Fitting a nanobody to the aromatic face of a bacterial lipoprotein

A patch of beta strands rich in aromatic rings poses an awkward chemical problem. A binder has to cover broad, oily side chains closely enough to exclude water, while finding partners for the polar and charged groups among them. Here the patch belonged to a lipoprotein from Gammaproteobacteria, and the binder was a nanobody of 124 residues.

Target sequence: MKKLLAVCVIGLASFLSGCGDDGIYGSYVNKQYGVKLDVQKDVIKFRDSVFTVKEWDESKKPVYIARTQNKDLGSWTFKIEKVKQGVVYQGAVFEKD

Starting nanobody: QVQLVETGGGLVQPGGSLRLSCAASGFTFSNYNFGWARQVPGKGLEWVSYIADDGQSLYQSSVKGRFTISRDNAKSTVYLQMNSLKPEDTAVYYCARGLLSFLSFSDLSDYDYWGQGTQVTVSS

Predicted structure:
Amino acid sequence: MKKLLAVCVIGLASFLSGCGDDGIYGSYVNKQYGVKLDVQKDVIKFRDSVFTVKEWDESKKPVYIARTQNKDLGSWTFKIEKVKQGVVYQGAVFEKD
Amino acid sequence: QVQLVETGGGLVQPGGSLRLSCAASGFTFSNYNFGWARQVPGKGLEWVSYIADDGQSLYQSSVKGRFTISRDNAKSTVYLQMNSLKPEDTAVYYCARGLLSFLSFSDLSDYDYWGQGTQVTVSS
Repeated sequence: MKKLLAVCVIGLASFLSGCGDDGIYGSYVNKQYGVKLDVQKDVIKFRDSVFTVKEWDESKKPVYIARTQNKDLGSWTFKIEKVKQGVVYQGAVFEKD
Repeated sequence: QVQLVETGGGLVQPGGSLRLSCAASGFTFSNYNFGWARQVPGKGLEWVSYIADDGQSLYQSSVKGRFTISRDNAKSTVYLQMNSLKPEDTAVYYCARGLLSFLSFSDLSDYDYWGQGTQVTVSS
């Protein structure tokens, strides 16, 4: 336990992150309807559609905003709120998978 | 009762334009997402376009650049402006109300109420 904290100690001038990483990236599911939401840095998959992320705006945490593009559907902006059990998207809870 | 009533269909020449309207009643219009779908003769029902409650919109690739979906919350009406019409656009066009909880842009099973449709015929 103490070794993990020592590894994360800020002794370097670098951008140290990832100790207890709790960012937005992950796989989520709405269990009531079986709807999947996969959030990655470069890609968001919502159900069976794949959206290429053009830009993240993380300035309004816990809300994460992704401007995306899908080659068939066009531009779409995802607004995803981080919550304790996963994320909220479009008023629905998606639990971490 | 929830109602969706499409108007504006008709006969038009190739290259022409039509504007479809979908008048909605029986629910709080501004809380809902909407789509257009079409029944092409000899084929199944296919999704055409989608508009979210915040005005973001999506299009099937075959109509992108020619069709524009829009909404007027004050009039509780959804529109489909159809330009550069082709014979392949001949179909019965339906307006549909999306479910509140989820977005599915091209999955027709995510729409819970449908209008009766309006015929669009593109022919010389």

Residues are numbered sequentially along each chain, without an antibody numbering scheme. Every structure, gain, loss and tie described here was computed rather than measured.

At the start, the nanobody's second binding loop, CDR2, gathered around target Trp76. Its CDR3 laid Phe102, Leu103 and Phe105 across the aromatic patch, while binder Asp107 and Asp110 paired with target Arg47. A script chose the mutations, making each variant from the best design so far, called the working design.

1. The S101N mutant showed enhanced target binding in the prediction. In CDR3, serine had only grazed target Gln90 and Ala92, whereas the longer asparagine settled against Gln90. That closer fit apparently outweighed the loss of contact between binder Leu103 and the same glutamine. This variant became the working design.

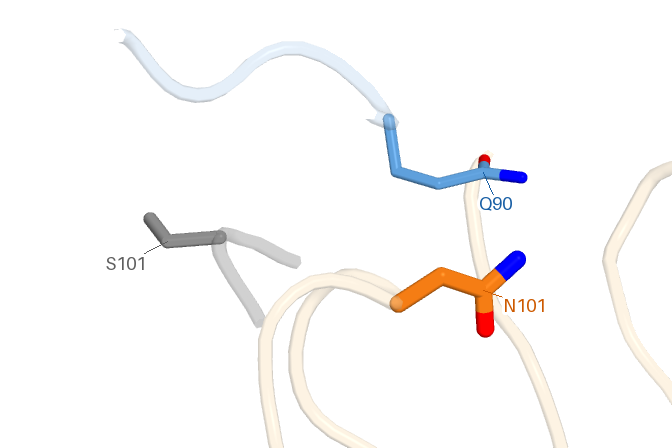
S101N beside target Gln90, with the old binder laid onto the new pose, the old side chain in gray, the new one in orange and the target in blue. The close-ups each come from a single predicted structure, whose polar contacts are dashed; only those that persist from model to model count as bonds in the text.

2. According to the prediction, Q56F, L58Y and N101V made the binder far worse at holding the target. Binder Gln56 had hydrogen-bonded to the backbone of target Thr77, Leu58 had covered target Leu73 and Trp76, and Asn101 had met target Gln90. Phenylalanine cannot supply that hydrogen bond, but without a reliable model of the complex, the cause remained uncertain.

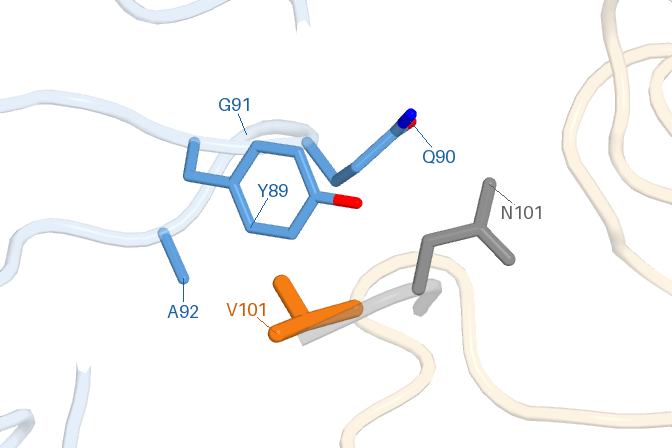
N101V near target Tyr89, Gln90, Gly91 and Ala92, with the variant laid onto the earlier design's pose.

3. For A52G, N101S and L103G, the computed binding verdict was unfavorable. All three shortened binder side chains: Ala52 had rested on target Trp76, Asn101 on target Gln90, and Leu103 had brushed target Val35, Phe46 and Arg47. No dependable pose emerged, though lost surface and the flexibility of glycine were plausible costs.

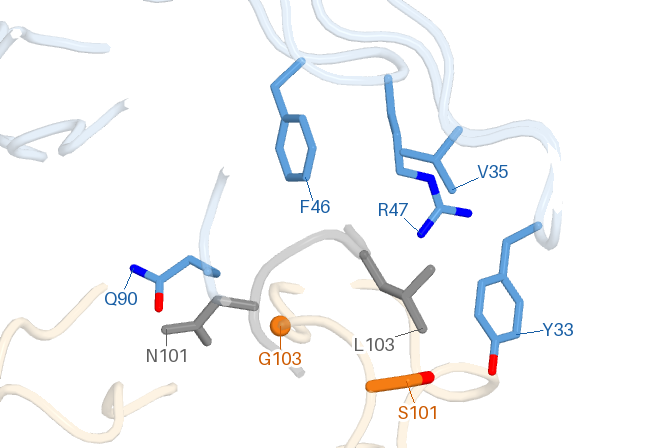
N101S and L103G near target Val35, Phe46, Arg47 and Gln90, with the variant laid onto the earlier design's pose.

4. Together, Y50M, A52V and Q56N were predicted to impair binding severely. Each original CDR2 residue had touched target Trp76, and the variant could not be placed with confidence. Removing a ring, adding a branched side chain and shortening an amide's reach may jointly have spoiled the fit around that tryptophan.

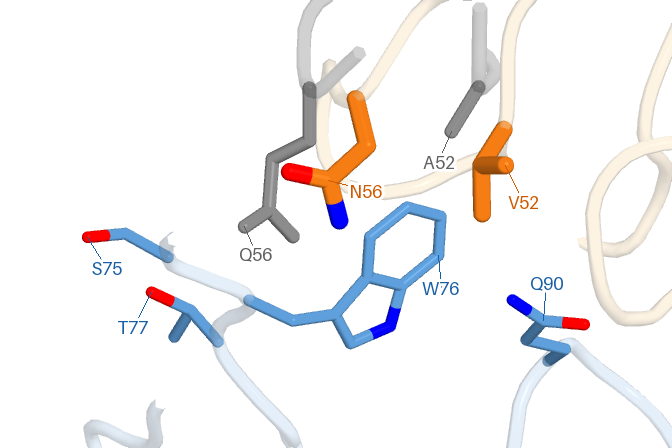
Q56N and A52V with target Ser75, Trp76, Thr77 and Gln90.

5. With L103P installed, the nanobody was expected to be a superior binder. Leucine had made only glancing contacts, while proline sat against target Phe46 and Tyr89. Its compact ring suits aromatic surfaces and may also have steadied CDR3. Binder Tyr59 gained a backbone hydrogen bond with target Leu73, Leu99 reached target Tyr33, and Asn101 met target Gly91. Binder Asp54 lost its salt bridge to target Lys79, and binder Phe102 gave up some packing, but the mutation was kept.

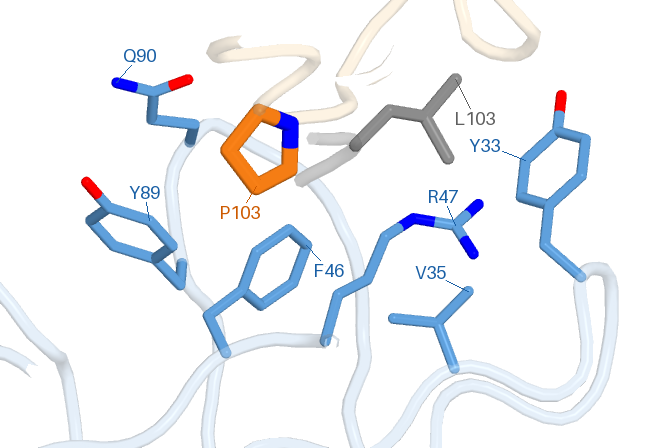
L103P among target Tyr33, Val35, Phe46, Arg47, Tyr89 and Gln90.

6. Modelled binding by the N101M, P103N and F105V variant trailed far behind that of the working design. Binder Phe105 had nestled among target Phe46, Phe51, Trp76 and Phe78, but valine found no lasting contact. The pose shifted, with binder Met101 taking over that cluster and Asn103 hydrogen-bonding to the backbone of target Phe46. These new contacts apparently did not repay the losses, which extended to target Leu73 and Tyr33.

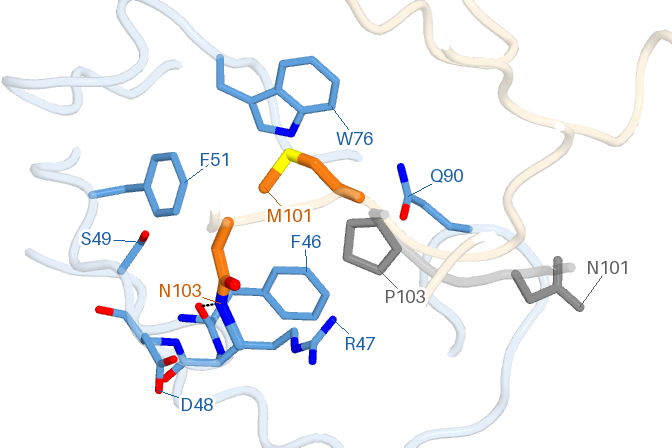
N101M and P103N near target Phe46, Ser49, Phe51 and Trp76, with the old binder laid onto the new pose.

7. The S106W mutant had diminished predicted binding. Serine in CDR3 had scarcely reached target Leu73, while tryptophan lay against both Leu73 and Ser49, and the salt bridge to target Lys79 returned. However, binder Phe105 lost touch with target Phe78, suggesting that the neighboring bulky side chains got in each other's way.

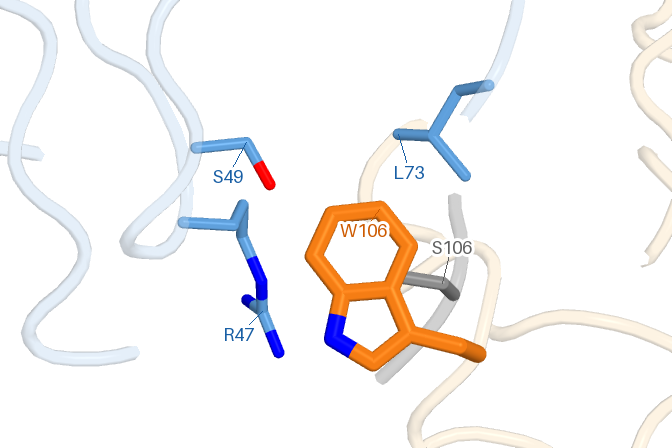
S106W with target Arg47, Ser49 and Leu73.

8. According to the prediction, N101G left the binder worse at holding the target. Glycine traded asparagine's contact with target Gly91 for a backbone hydrogen bond to target Ala92. Meanwhile, binder Tyr59 lost its bond to target Leu73, and binder Phe105 slipped from target Phe78. A more flexible loop may have seated the rest of the interface less well.

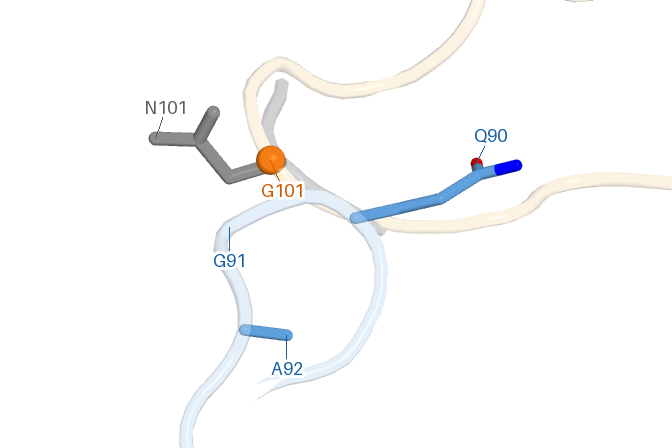
N101G beside target Gln90, Gly91 and Ala92.

9. For Y50H, N101T and F105W, the predicted verdict on binding was strongly unfavorable. Binder Tyr50 had leaned on target Trp76, Asn101 on target Gly91, and Phe105 on the aromatic cluster. A smaller, more polar ring at 50 or a larger one at 105 could have fitted poorly, but there was no trustworthy pose to tell.

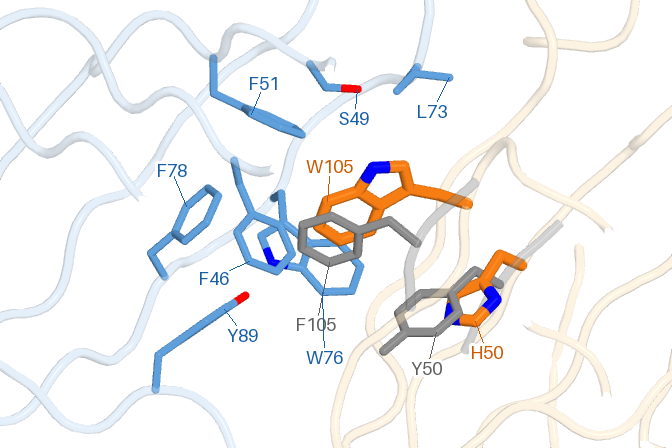
F105W and Y50H near target Phe46, Phe51, Trp76 and Phe78.

10. The combination of N33D, F105G and S106W was predicted to improve binding, and all three were carried forward. In CDR1, Asp33 kept asparagine's hydrogen bond to target Gln90. Binder Gly105 made no stable contact, but Trp106 now spread across target Phe46, Arg47, Ser49, Phe51 and Leu73, and binder Asp54 regained target Lys79. Since S106W alone had hurt, removing the adjacent phenylalanine plausibly made room for it, although a contribution from N33D could not be excluded.

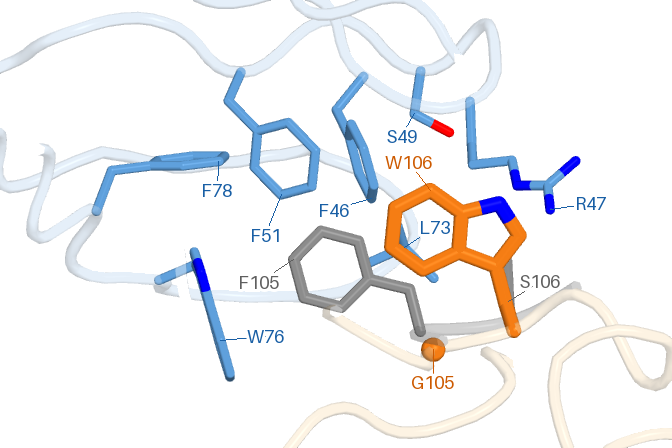
S106W and F105G among target Phe46, Arg47, Ser49, Phe51, Leu73 and Trp76.

11. With Y50W, F102T and P103T installed, the nanobody was modelled as a greatly inferior binder. Binder Tyr50 had both touched target Trp76 and hydrogen-bonded to target Gln90, and tryptophan lacks its hydroxyl. The threonines replaced rings that had covered target residues including Tyr33, Val35, Phe46 and Tyr89. Any of these changes might have mattered, and the complex had no convincing arrangement.

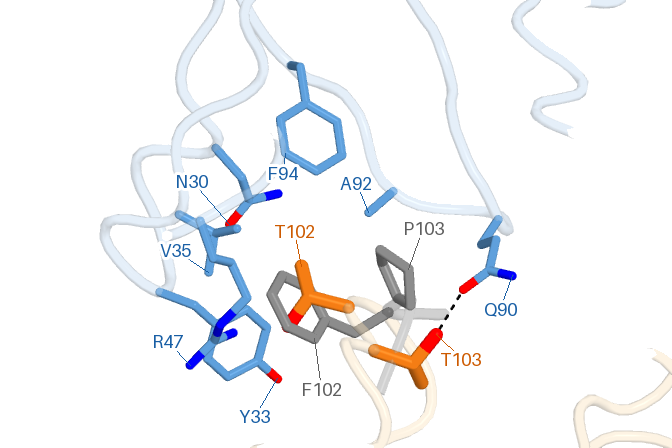
P103T and F102T near target Tyr33, Val35, Gln90 and Phe94.

12. Predicted binding by the D54N, Y59L and S109D variant fell short of the working design's. Neutralizing binder Asp54 removed its salt bridge with target Lys79, a likely cost that was not tested alone. Binder position 59 stayed in faint contact with target Asp72 and Leu73, while Asp109 formed no steady pairing with target Arg47, which serine had skimmed.

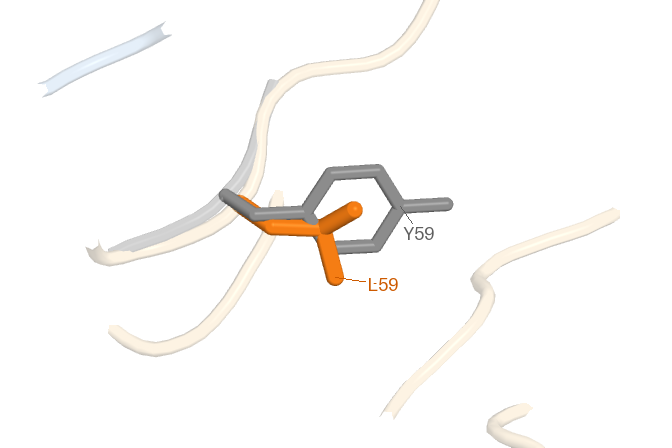
Y59L, with the old binder laid onto the new pose and no target residue close enough to be drawn.

13. The D33F, L58T and S109F mutant showed sharply diminished binding in the calculation. It gave up the binder aspartate that bonded to target Gln90, put a smaller, polar residue where leucine had covered target Leu73 and Trp76, and added bulk near target Arg47. No reliable structure was available to separate these effects.

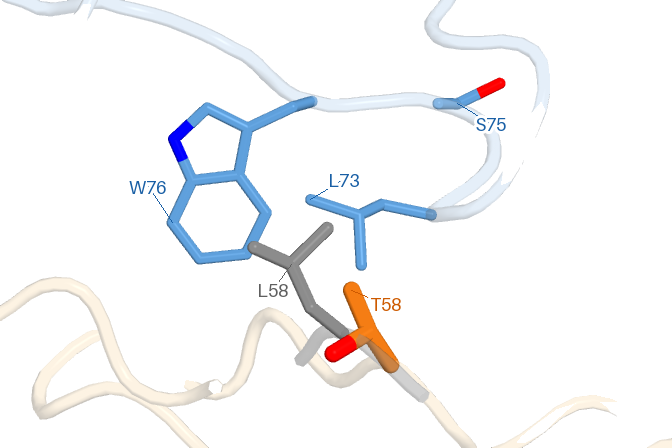
L58T with target Leu73, Ser75 and Trp76.

14. According to the prediction, L58M and Y59R made the binder better at holding the target. In CDR2, the longer, flexible methionine kept leucine's contacts with target Leu73 and Trp76 and also reached target Phe51. Arginine replaced tyrosine's faint touch with a hydrogen bond to the backbone of target Asp72. Either could have supplied the gain, and both entered the working design.

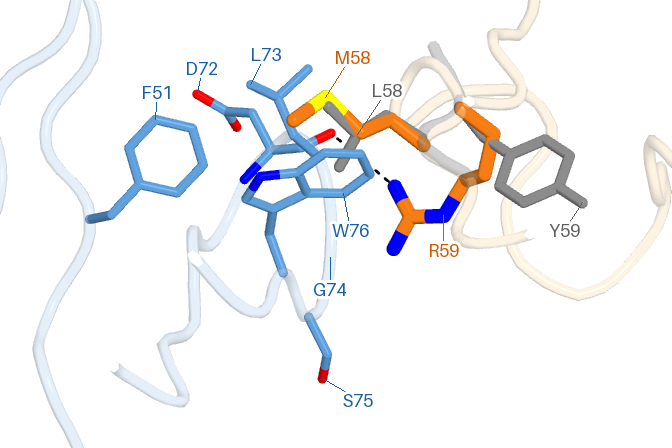
L58M and Y59R near target Phe51, Asp72, Leu73 and Trp76.

15. For W106Y, the computed binding verdict was neutral. Tyrosine lost tryptophan's contacts with target Phe46 and Phe51, but hydrogen-bonded to target Ser49 and the backbone of target Asp48. Polar gains seemed to balance the lost aromatic packing, and the working design kept Trp106.

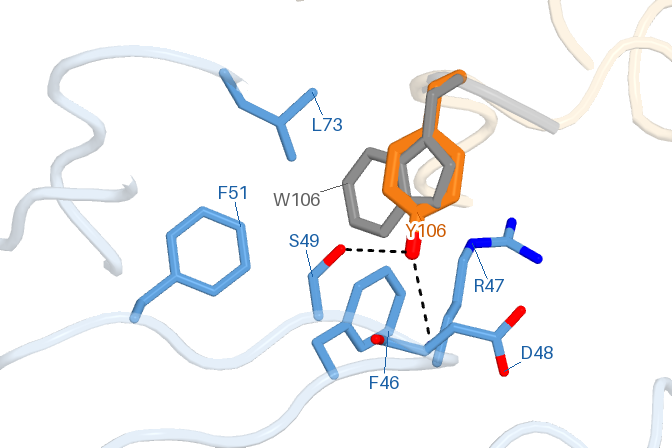
W106Y among target Phe46, Arg47, Asp48, Ser49, Phe51 and Leu73.

16. P103M was predicted to impair binding greatly. Proline had fitted closely against target Phe46, Tyr89 and Gln90, which methionine only brushed despite its length. Binder Tyr50 also lost its hydrogen bond to target Gln90, and binder Leu99 and Asn101 lost their hold on target Tyr33 and Gly91. Such scattered damage suggested that proline had been shaping the loop.

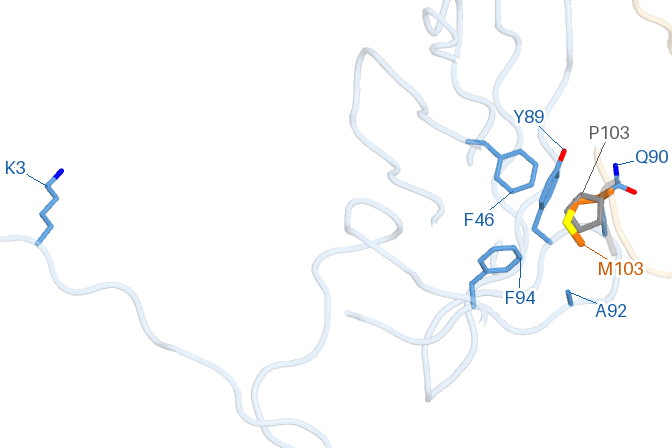
P103M near target Phe46, Tyr89, Gln90 and Phe94.

17. With S30K and R59A installed, the nanobody was expected to be an inferior binder. Position 30 in CDR1 had no persistent contact before or after. Binder Ala59 could not make arginine's hydrogen bond to target Asp72, and neighboring Met58 withdrew from target Phe51, making R59A the likelier cause.

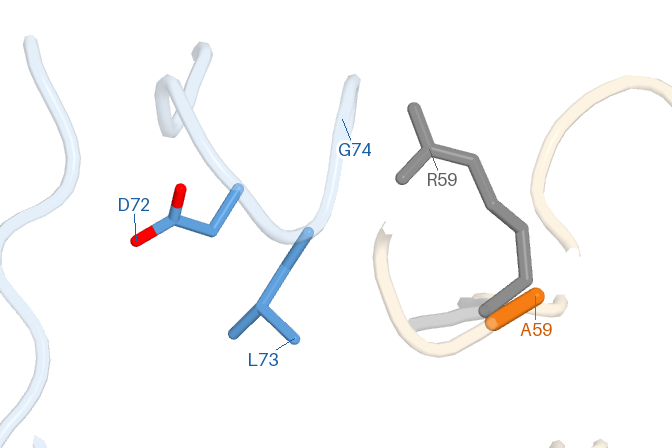
R59A beside target Asp72, Leu73 and Gly74.

18. Computed binding by the P103L variant lagged far behind that of the working design. The restored leucine merely skimmed target Phe46 and Gln90 and missed target Tyr89. Binder Tyr50, Leu99 and Asn101 lost the same contacts as with methionine, strengthening the inference that proline's shape mattered more than hydrophobic bulk.

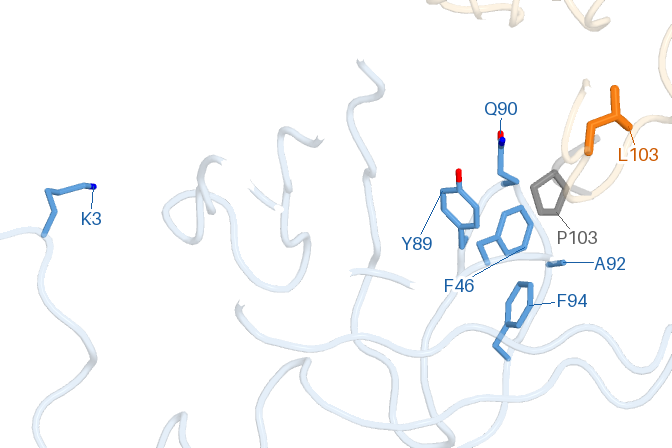
P103L near target Phe46, Tyr89, Gln90 and Phe94.

19. The D33L and Q56L mutant had greatly diminished predicted binding. Binder Asp33 had by now been only lightly touching target Gln90, while Gln56 still lay against target Trp76 and bonded to the backbone of target Thr77. Leucine's side chain cannot form that bond, which was one possible explanation, though the variant yielded no credible pose.

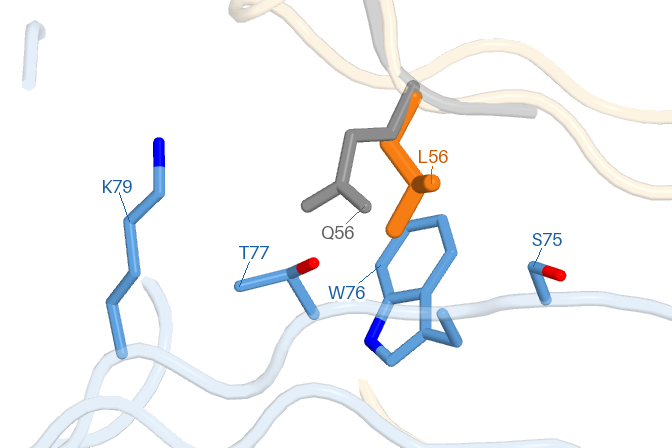
Q56L near target Ser75, Trp76, Thr77 and Lys79, with the variant laid onto the earlier design's pose.

The best design overall was variant 14, carrying N33D, L58M, Y59R, S101N, L103P, F105G and S106W. It was predicted to bind far better than the starting nanobody, and its interface was modelled with confidence.

Final nanobody: QVQLVETGGGLVQPGGSLRLSCAASGFTFSNYDFGWARQVPGKGLEWVSYIADDGQSMRQSSVKGRFTISRDNAKSTVYLQMNSLKPEDTAVYYCARGLLNFPSGWDLSDYDYWGQGTQVTVSS

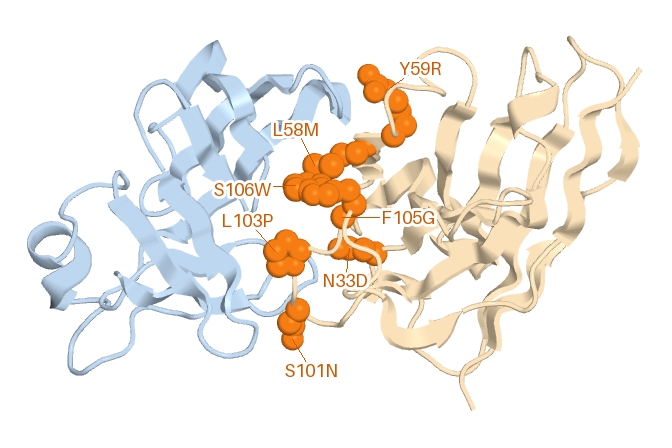
The whole final complex, with the target in pale blue, the binder in pale orange and the side chains that differ from the start as orange spheres.

The predictions favored a binder that enclosed target Trp76 with Tyr50, a small Ala52, Gln56 and a flexible, hydrophobic Met58. In CDR3, they favored asparagine at 101, Phe102 over target Tyr33 and Val35, and, most clearly, proline at 103 against target Phe46 and Tyr89. Either tryptophan or tyrosine served at 106 with glycine beside it. Around this core, the preferred design offered hydrogen bonds from binder Gln56 and Arg59 to the target backbone, and set binder Asp54 against target Lys79 and binder Asp107 and Asp110 against target Arg47.

The predictions disfavored leucine or methionine at 103, glycine at 101, and tryptophan at 106 next to Phe105. Variants that stripped polar contacts from 54, 56 or 59, or replaced Tyr50, also fared worse, though always alongside other mutations. Overall, they favored close coverage of the target's rings without crowding, with the surrounding polar contacts left intact.